# Shaping an antibody against ribosomal protein bL25

Let's begin with a tyrosine. It sits on a strand of our target, the large ribosomal subunit protein bL25 from aphid secondary symbionts, with a ring to lean against and a hydroxyl for hydrogen bonds. We follow mutants of an antibody Fv that covers it and the surrounding surface. All the structures and shifts in binding here are computed, not measured.

Here is the target: MITINATVRDVKDQVKGASRRLRAKNKFPAVVYGGTEQAISIVLEQDVITNLESKPGFYGEPLTLMIDDKANNVKVQAVQRHPFKPKFTHIDFMRVYTQ

And here is our starting antibody: VH: QVQLVQSGAEVKKPGASVKVSCKASGYTFTDYLINWVRQAPGQGLEWMGDILPRVGFPQYDKKFQGRVTMTRDTSISTAYMELSRLRSDDTAVYYCARIEIEAIGTGGFDVWGQGTTVTVSS VL: DIQMTQSPSFLSASVGDRVTITCRASQGISIYLAWYQQKPEKAPKRLIYAADSLDSGVPSRFSGSGSGTEFTLTISSLQPEDFATYYCQQTWYLPQTFGQGTKLEIK

The predicted pose of the binder on its target:
Amino acid sequence: MITINATVRDVKDQVKGASRRLRAKNKFPAVVYGGTEQAISIVLEQDVITNLESKPGFYGEPLTLMIDDKANNVKVQAVQRHPFKPKFTHIDFMRVYTQ
Amino acid sequence: QVQLVQSGAEVKKPGASVKVSCKASGYTFTDYLINWVRQAPGQGLEWMGDILPRVGFPQYDKKFQGRVTMTRDTSISTAYMELSRLRSDDTAVYYCARIEIEAIGTGGFDVWGQGTTVTVSS
Amino acid sequence: DIQMTQSPSFLSASVGDRVTITCRASQGISIYLAWYQQKPEKAPKRLIYAADSLDSGVPSRFSGSGSGTEFTLTISSLQPEDFATYYCQQTWYLPQTFGQGTKLEIK
Repeated sequence: MITINATVRDVKDQVKGASRRLRAKNKFPAVVYGGTEQAISIVLEQDVITNLESKPGFYGEPLTLMIDDKANNVKVQAVQRHPFKPKFTHIDFMRVYTQ
Repeated sequence: QVQLVQSGAEVKKPGASVKVSCKASGYTFTDYLINWVRQAPGQGLEWMGDILPRVGFPQYDKKFQGRVTMTRDTSISTAYMELSRLRSDDTAVYYCARIEIEAIGTGGFDVWGQGTTVTVSS
Repeated sequence: DIQMTQSPSFLSASVGDRVTITCRASQGISIYLAWYQQKPEKAPKRLIYAADSLDSGVPSRFSGSGSGTEFTLTISSLQPEDFATYYCQQTWYLPQTFGQGTKLEIK
């Protein structure tokens, strides 16, 4: 099972323009949504995710998302990409239960 | 300019259903979570649920689970809330409100629709 | 569910007064609190998010503070357009919950 390490997005990084600055540092935002818990906004590293995307099971199968040392079972639900560069701009993860 | 424009007022009898629409303009619809909040006459605000428009998955407050359905149509940038088996205590103004997906949990709702009055009476 | 309790429920004040409204959470919510202003027959308008971050276009006489379970909205010099009902909201836990409101009236 693929494991991704992520950090909770800093509150100050949730203002307008902050996502653009994040992407300038080769990072991008993502969200964990679904189930009965509140959505979590997180930060991912571009190079890490690009490398993992090439592995079998990144799409369509559950993966482990470590947020503040807690494991979250998720699947990739949607991916947004830069129109001209081979970079992610956002990923939506959906919580999966009974994995 | 950023707007959420809701459908007009509704008068319903107990037991009926109501479907309120919320049309977004001036921004990328799929970048924002749509929330539904209601306000009974002279009362405070009550969160009902939300929907992530990119993927169409809703989350509901458990008190409305089984009576509420939240949907969207991304081709016309519109969210919908349907409440069934209406009772007199469902009389309220119903609001849609948005939050940027990247600010979920921390930002609150930055833009609200104008509200839709639903009156449930015999 | 997290209960949000505002005080006072009603406040009568004059133009120019300094006004303070308190919001208490039944459990810790860190800084995940927003403040809204609502005028009669209008939708709420966000003033503050994340306890102390002022929304763009909101006058600087509005300020927020607090963390954990206790939060404060302050209007440093009340203006005629500030007479409204104010709501706090915890934004982190589901269901999201609002305070019961504080109605600010002309004295």

The prefixes H: and L: mark the heavy and light chains, and target residues have no prefix. Numbering runs sequentially along each chain.

## Asparagine in place of H:Gly105

We start in CDR-H3 with asparagine in place of H:Gly105, which is predicted to boost binding greatly. Glycine only grazes Gln38. Asparagine lies against Gln14 and Ser41 and hydrogen-bonds to the backbone of Arg9 and Ser41, while its own backbone bonds to Gln14.

This anchoring probably outweighs losses elsewhere, including the salt bridge from H:Glu102 to Arg9. We keep the mutation.

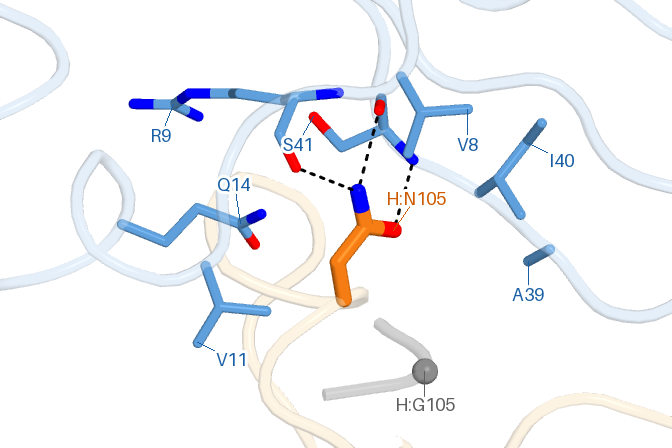
Asparagine (orange) in place of H:Gly105 (gray), with target residues including Arg9, Gln14 and Ser41 in blue. These views use one predicted model apiece and draw its polar contacts as dashes; only those that persist from model to model count as bonds in the text.

## Valine in place of H:Ala103

With valine in place of H:Ala103, the antibody is less likely to bind than the best design so far, by the model. Valine rests on Gln14, which alanine hardly reaches, but the backbones of H:Asp50 and H:Gln59 lose their hydrogen bonds to Tyr33, our tyrosine. Branching here may shift how the antibody sits. Alanine stays.

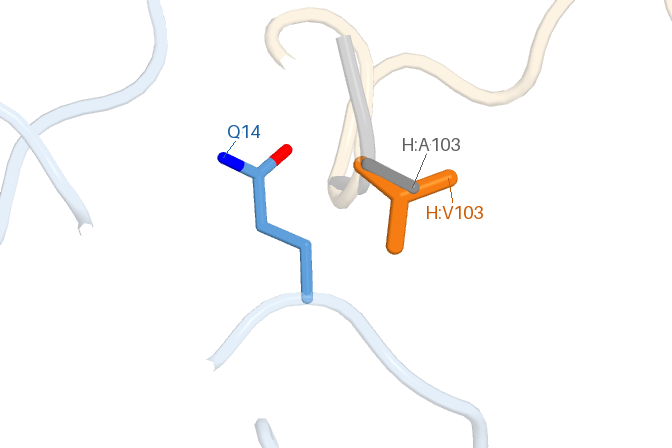
Valine in place of H:Ala103, beside Gln14.

## Glutamate in place of H:Leu33, threonine in place of L:Ile31

Pairing glutamate in place of H:Leu33 with threonine in place of L:Ile31 is predicted to be strongly deleterious. Beforehand, the CDR-H1 leucine leans on Tyr33 and the CDR-L1 isoleucine just brushes Val11. The mutant cannot be placed reliably on the target, so we have no new contacts to interpret and cannot divide the blame. We keep neither mutation.

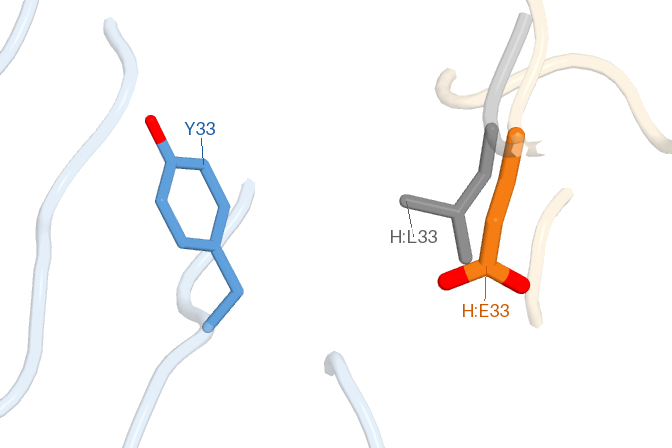
Glutamate in place of H:Leu33, shown with Tyr33.

## Glutamine in place of H:Asn105

Glutamine in place of H:Asn105 is predicted to diminish binding. The longer side chain reaches Val8 and Ile40 and still bonds to the Ser41 backbone, but no longer to that of Arg9. Backbone bonds to Tyr33 disappear too. Asparagine's shorter reach seems to position the amide better, so it remains.

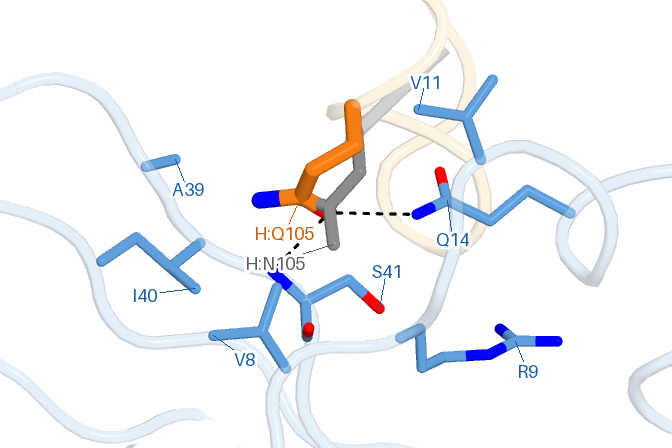
Glutamine in place of H:Asn105, with Val8, Arg9, Gln14, Ile40 and Ser41.

## Glycine in place of H:Pro58

In CDR-H2, glycine in place of H:Pro58 is predicted to be neutral. Both residues merely skim Tyr33, which may be why trading rigidity for flexibility matters so little. The best design so far keeps its proline.

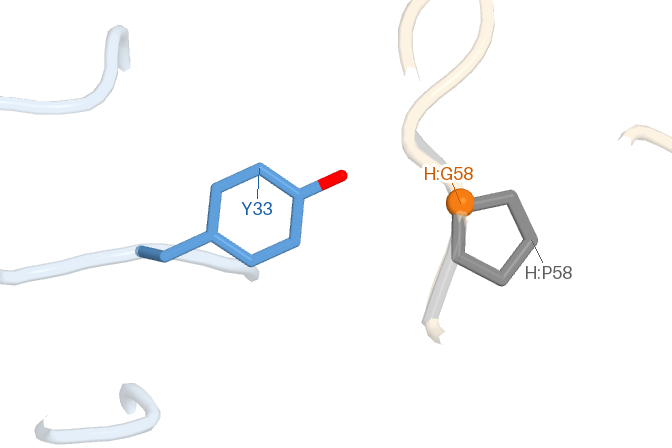
Glycine in place of H:Pro58, near Tyr33.

## Aspartate in place of H:Leu33

Aspartate in place of H:Leu33 makes a mutant that the model finds less likely to bind. Leucine's contact with Tyr33 goes, aspartate finds no lasting partner, and H:Asp50 stops hydrogen-bonding to that tyrosine. A short, charged group is probably a poor substitute for nonpolar surface here. We set it aside.

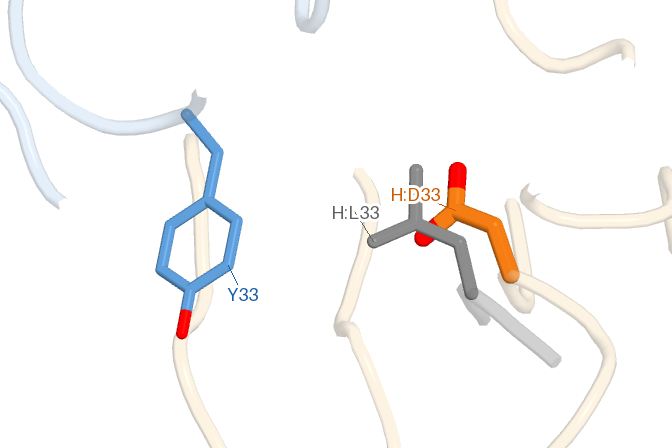
Aspartate in place of H:Leu33, with Tyr33.

## Threonine in place of H:Arg54, isoleucine in place of L:Tyr49

Now take threonine in place of H:Arg54 with isoleucine in place of L:Tyr49: predicted binding is sharply diminished. The CDR-H2 arginine lies along Gln80, hydrogen-bonds to His90 and forms a salt bridge with Asp92. Threonine manages only a hydrogen bond to Asp92.

In the light-chain framework, isoleucine gives up the tyrosine's contact with Val11. Either loss could matter, and both mutations are dropped.

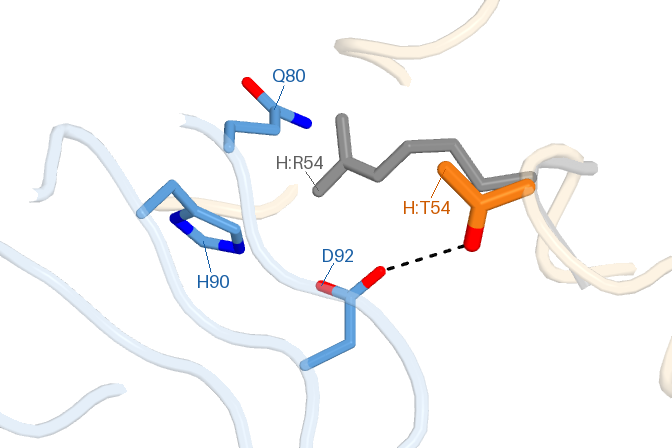
Threonine in place of H:Arg54, with Gln80, His90 and Asp92.

## Phenylalanine in place of H:Leu33, histidine in place of H:Leu52

Together, phenylalanine in place of H:Leu33 and histidine in place of H:Leu52 are predicted to be beneficial. Both leucines rest on Tyr33. Phenylalanine settles against Ala39, while histidine stays against Tyr33 and adds a hydrogen bond to Asp92.

A small polar ring plausibly suits a spot between an aromatic residue and an acid, although this mutant cannot tell us which mutation supplies the gain. Both join the best design so far.

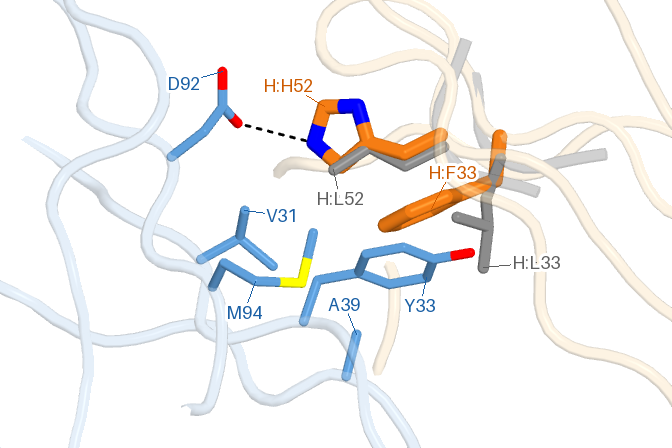
Phenylalanine in place of H:Leu33 and histidine in place of H:Leu52, with Tyr33, Ala39 and Asp92.

## Alanine in place of H:Phe33

Put alanine in place of H:Phe33, and the antibody is far less likely to bind, by the model. The ring reaches Ala39, whereas the methyl group holds on to nothing, and H:Ile104 loses contacts with Gln14, Gln38 and Ser41. Bulk here may also support CDR-H3. Phenylalanine stays.

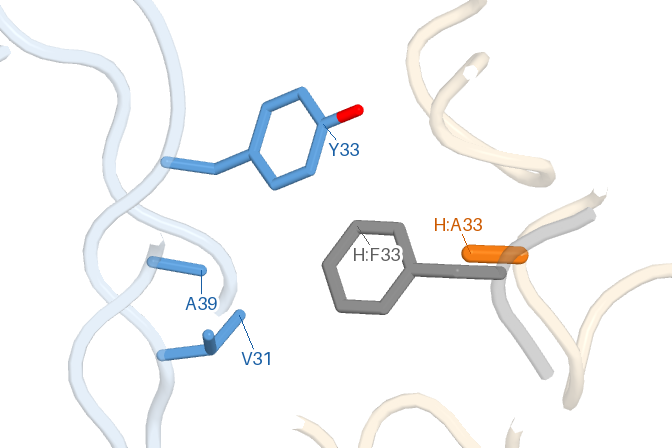
Alanine in place of H:Phe33, with Val31, Tyr33 and Ala39.

## Valine in place of H:Phe57

Valine in place of H:Phe57 is predicted to boost binding. The smaller residue preserves the packing against Tyr33 and Met94, and its backbone now hydrogen-bonds to Tyr33. Nearby, H:Val55 also reaches Met94. Perhaps a compact side chain lets CDR-H2 settle more snugly. We carry valine forward.

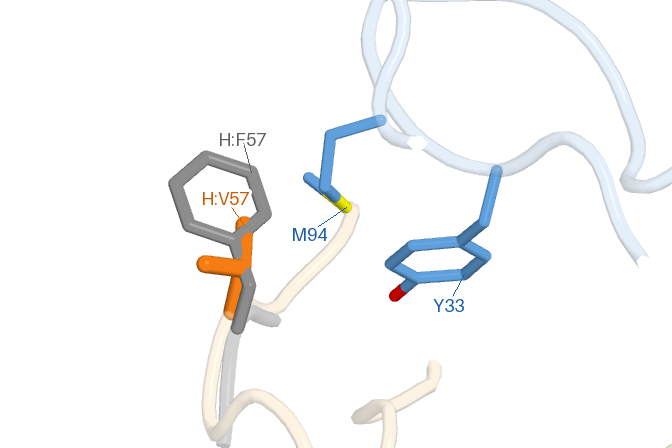
Valine in place of H:Phe57, with Tyr33 and Met94.

## Leucine in place of H:Ile104

For leucine in place of H:Ile104, the prediction is strongly deleterious. The backbone bond to Gln14 and the contact with Ala39 survive, but packing shifts from Gln38 to Ile40. Next door, H:Asn105 loses bonds to Gln14 and the Ala39 backbone while gaining one to the Arg9 backbone. These side chains are isomers, so shape is the likely issue. We retain isoleucine.

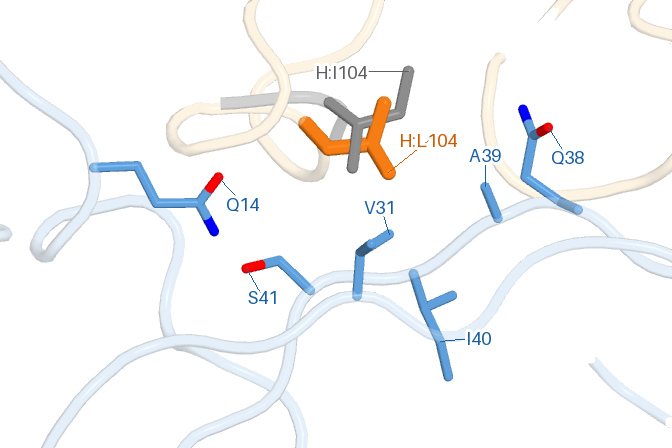
Leucine in place of H:Ile104, with Gln14, Gln38, Ala39 and Ile40.

## Tryptophan in place of H:His52

Tryptophan in place of H:His52 is predicted to diminish binding greatly. It touches more of the target, adding Gln77, Phe93 and Met94, yet lacks histidine's hydrogen bond to Asp92. H:Arg54 also lets go of Gln80 and His90. The larger ring may crowd this polar network, and we stay with histidine.

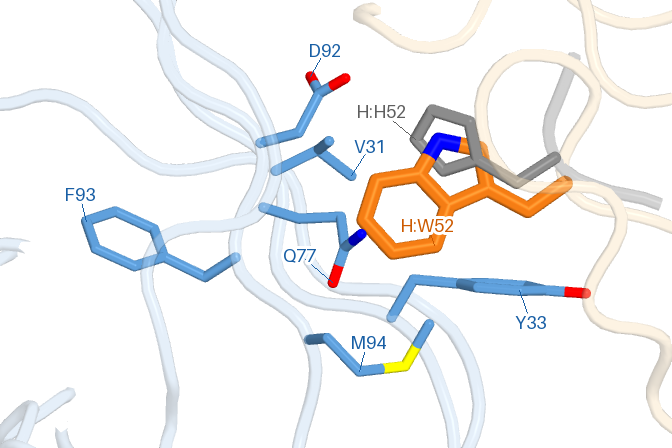
Tryptophan in place of H:His52, with Tyr33, Gln77, Asp92, Phe93 and Met94.

## Asparagine in place of H:Arg54

By the model, a mutant with asparagine in place of H:Arg54 is much less likely to bind. Arginine's contacts with Gln80, His90 and Asp92 vanish, and asparagine makes no stable ones of its own. This mutation isolates the position, suggesting that it needs length and positive charge, which threonine also lacks. Arginine remains.

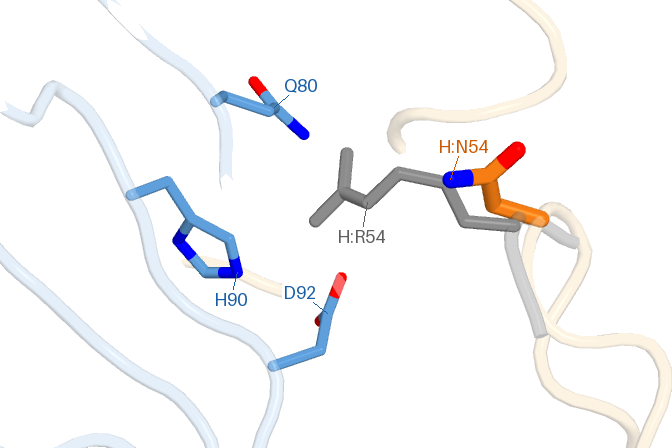
Asparagine in place of H:Arg54, with Gln80, His90 and Asp92.

## Valine in place of H:Phe33, threonine in place of H:Ile104

Combining valine in place of H:Phe33 with threonine in place of H:Ile104 is predicted to be highly deleterious. The larger residues together cover Tyr33, Gln38 and Ala39. Shrinking both may remove too much nonpolar surface, but the mutant yields no trustworthy complex in which to check. Neither mutation is kept.

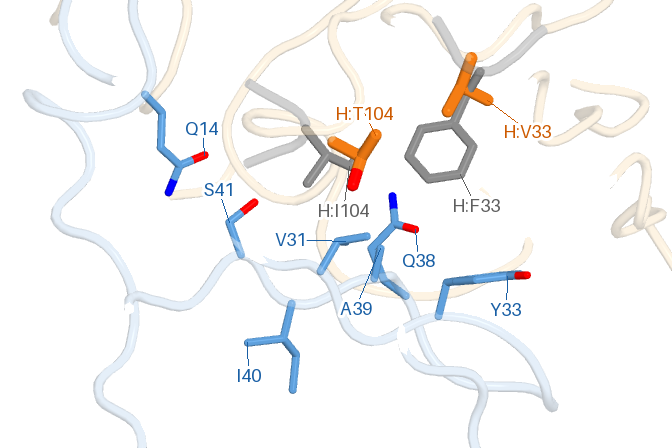
Valine in place of H:Phe33 and threonine in place of H:Ile104, with Gln14, Tyr33, Gln38 and Ala39.

## Glycine in place of H:Glu102

Glycine in place of H:Glu102 is expected to diminish binding. Glutamate forms a salt bridge with Arg23, hydrogen-bonds to Ser19 and lies against Pro29 and His90, while its backbone bonds to Arg9. Glycine offers only a backbone bond to Ser41. CDR-H3 probably loses an anchor, so glutamate stays.

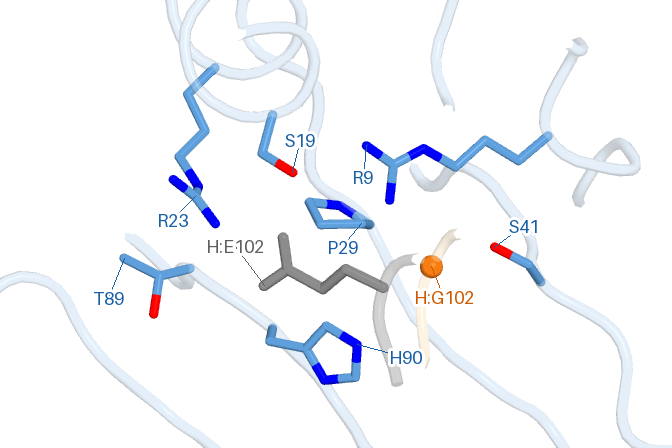
Glycine in place of H:Glu102, with Arg9, Ser19, Arg23, Pro29, Ser41 and His90.

## The resulting design

Our best design overall has phenylalanine in place of H:Leu33, histidine in place of H:Leu52, valine in place of H:Phe57 and asparagine in place of H:Gly105. By the model, it is far more likely to bind than the starting antibody, and its interface is predicted with confidence.

Here is its sequence: VH: QVQLVQSGAEVKKPGASVKVSCKASGYTFTDYFINWVRQAPGQGLEWMGDIHPRVGVPQYDKKFQGRVTMTRDTSISTAYMELSRLRSDDTAVYYCARIEIEAINTGGFDVWGQGTTVTVSS VL: DIQMTQSPSFLSASVGDRVTITCRASQGISIYLAWYQQKPEKAPKRLIYAADSLDSGVPSRFSGSGSGTEFTLTISSLQPEDFATYYCQQTWYLPQTFGQGTKLEIK

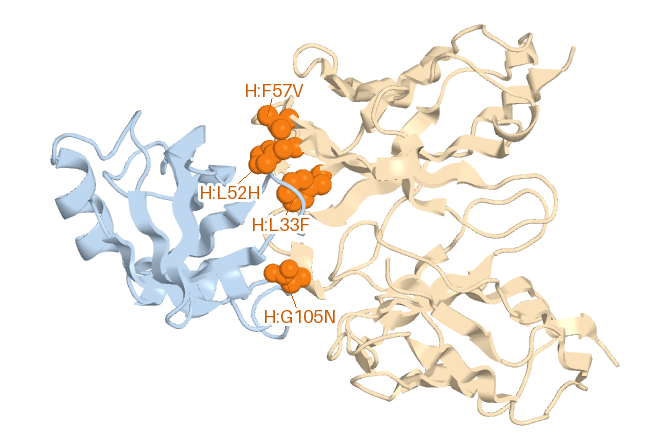
The whole complex, with the target pale blue, the antibody pale orange and the side chains that differ from the start as orange spheres.

## What this target wants

Around Tyr33, Ala39 and Met94, the predictions favor nonpolar side chains sized to their positions: bulky at H:Phe33, compact at H:Val57. At Asp92, they favor a small hydrogen-bonding ring, H:His52, alongside a long, positive side chain, H:Arg54.

In CDR-H3, they favor an acid at H:Glu102 facing Ser19 and Arg23, the particular branching of H:Ile104 against Gln38 and Ala39, and a short amide at H:Asn105 to engage the target's backbone.

They argue against small or acidic replacements for H:Phe33, shortening H:Arg54 or stripping away the side chain of H:Glu102. They also caution against bulk for its own sake: the larger replacements for H:His52, H:Ala103 and H:Asn105 all add packing, yet each is predicted to diminish binding.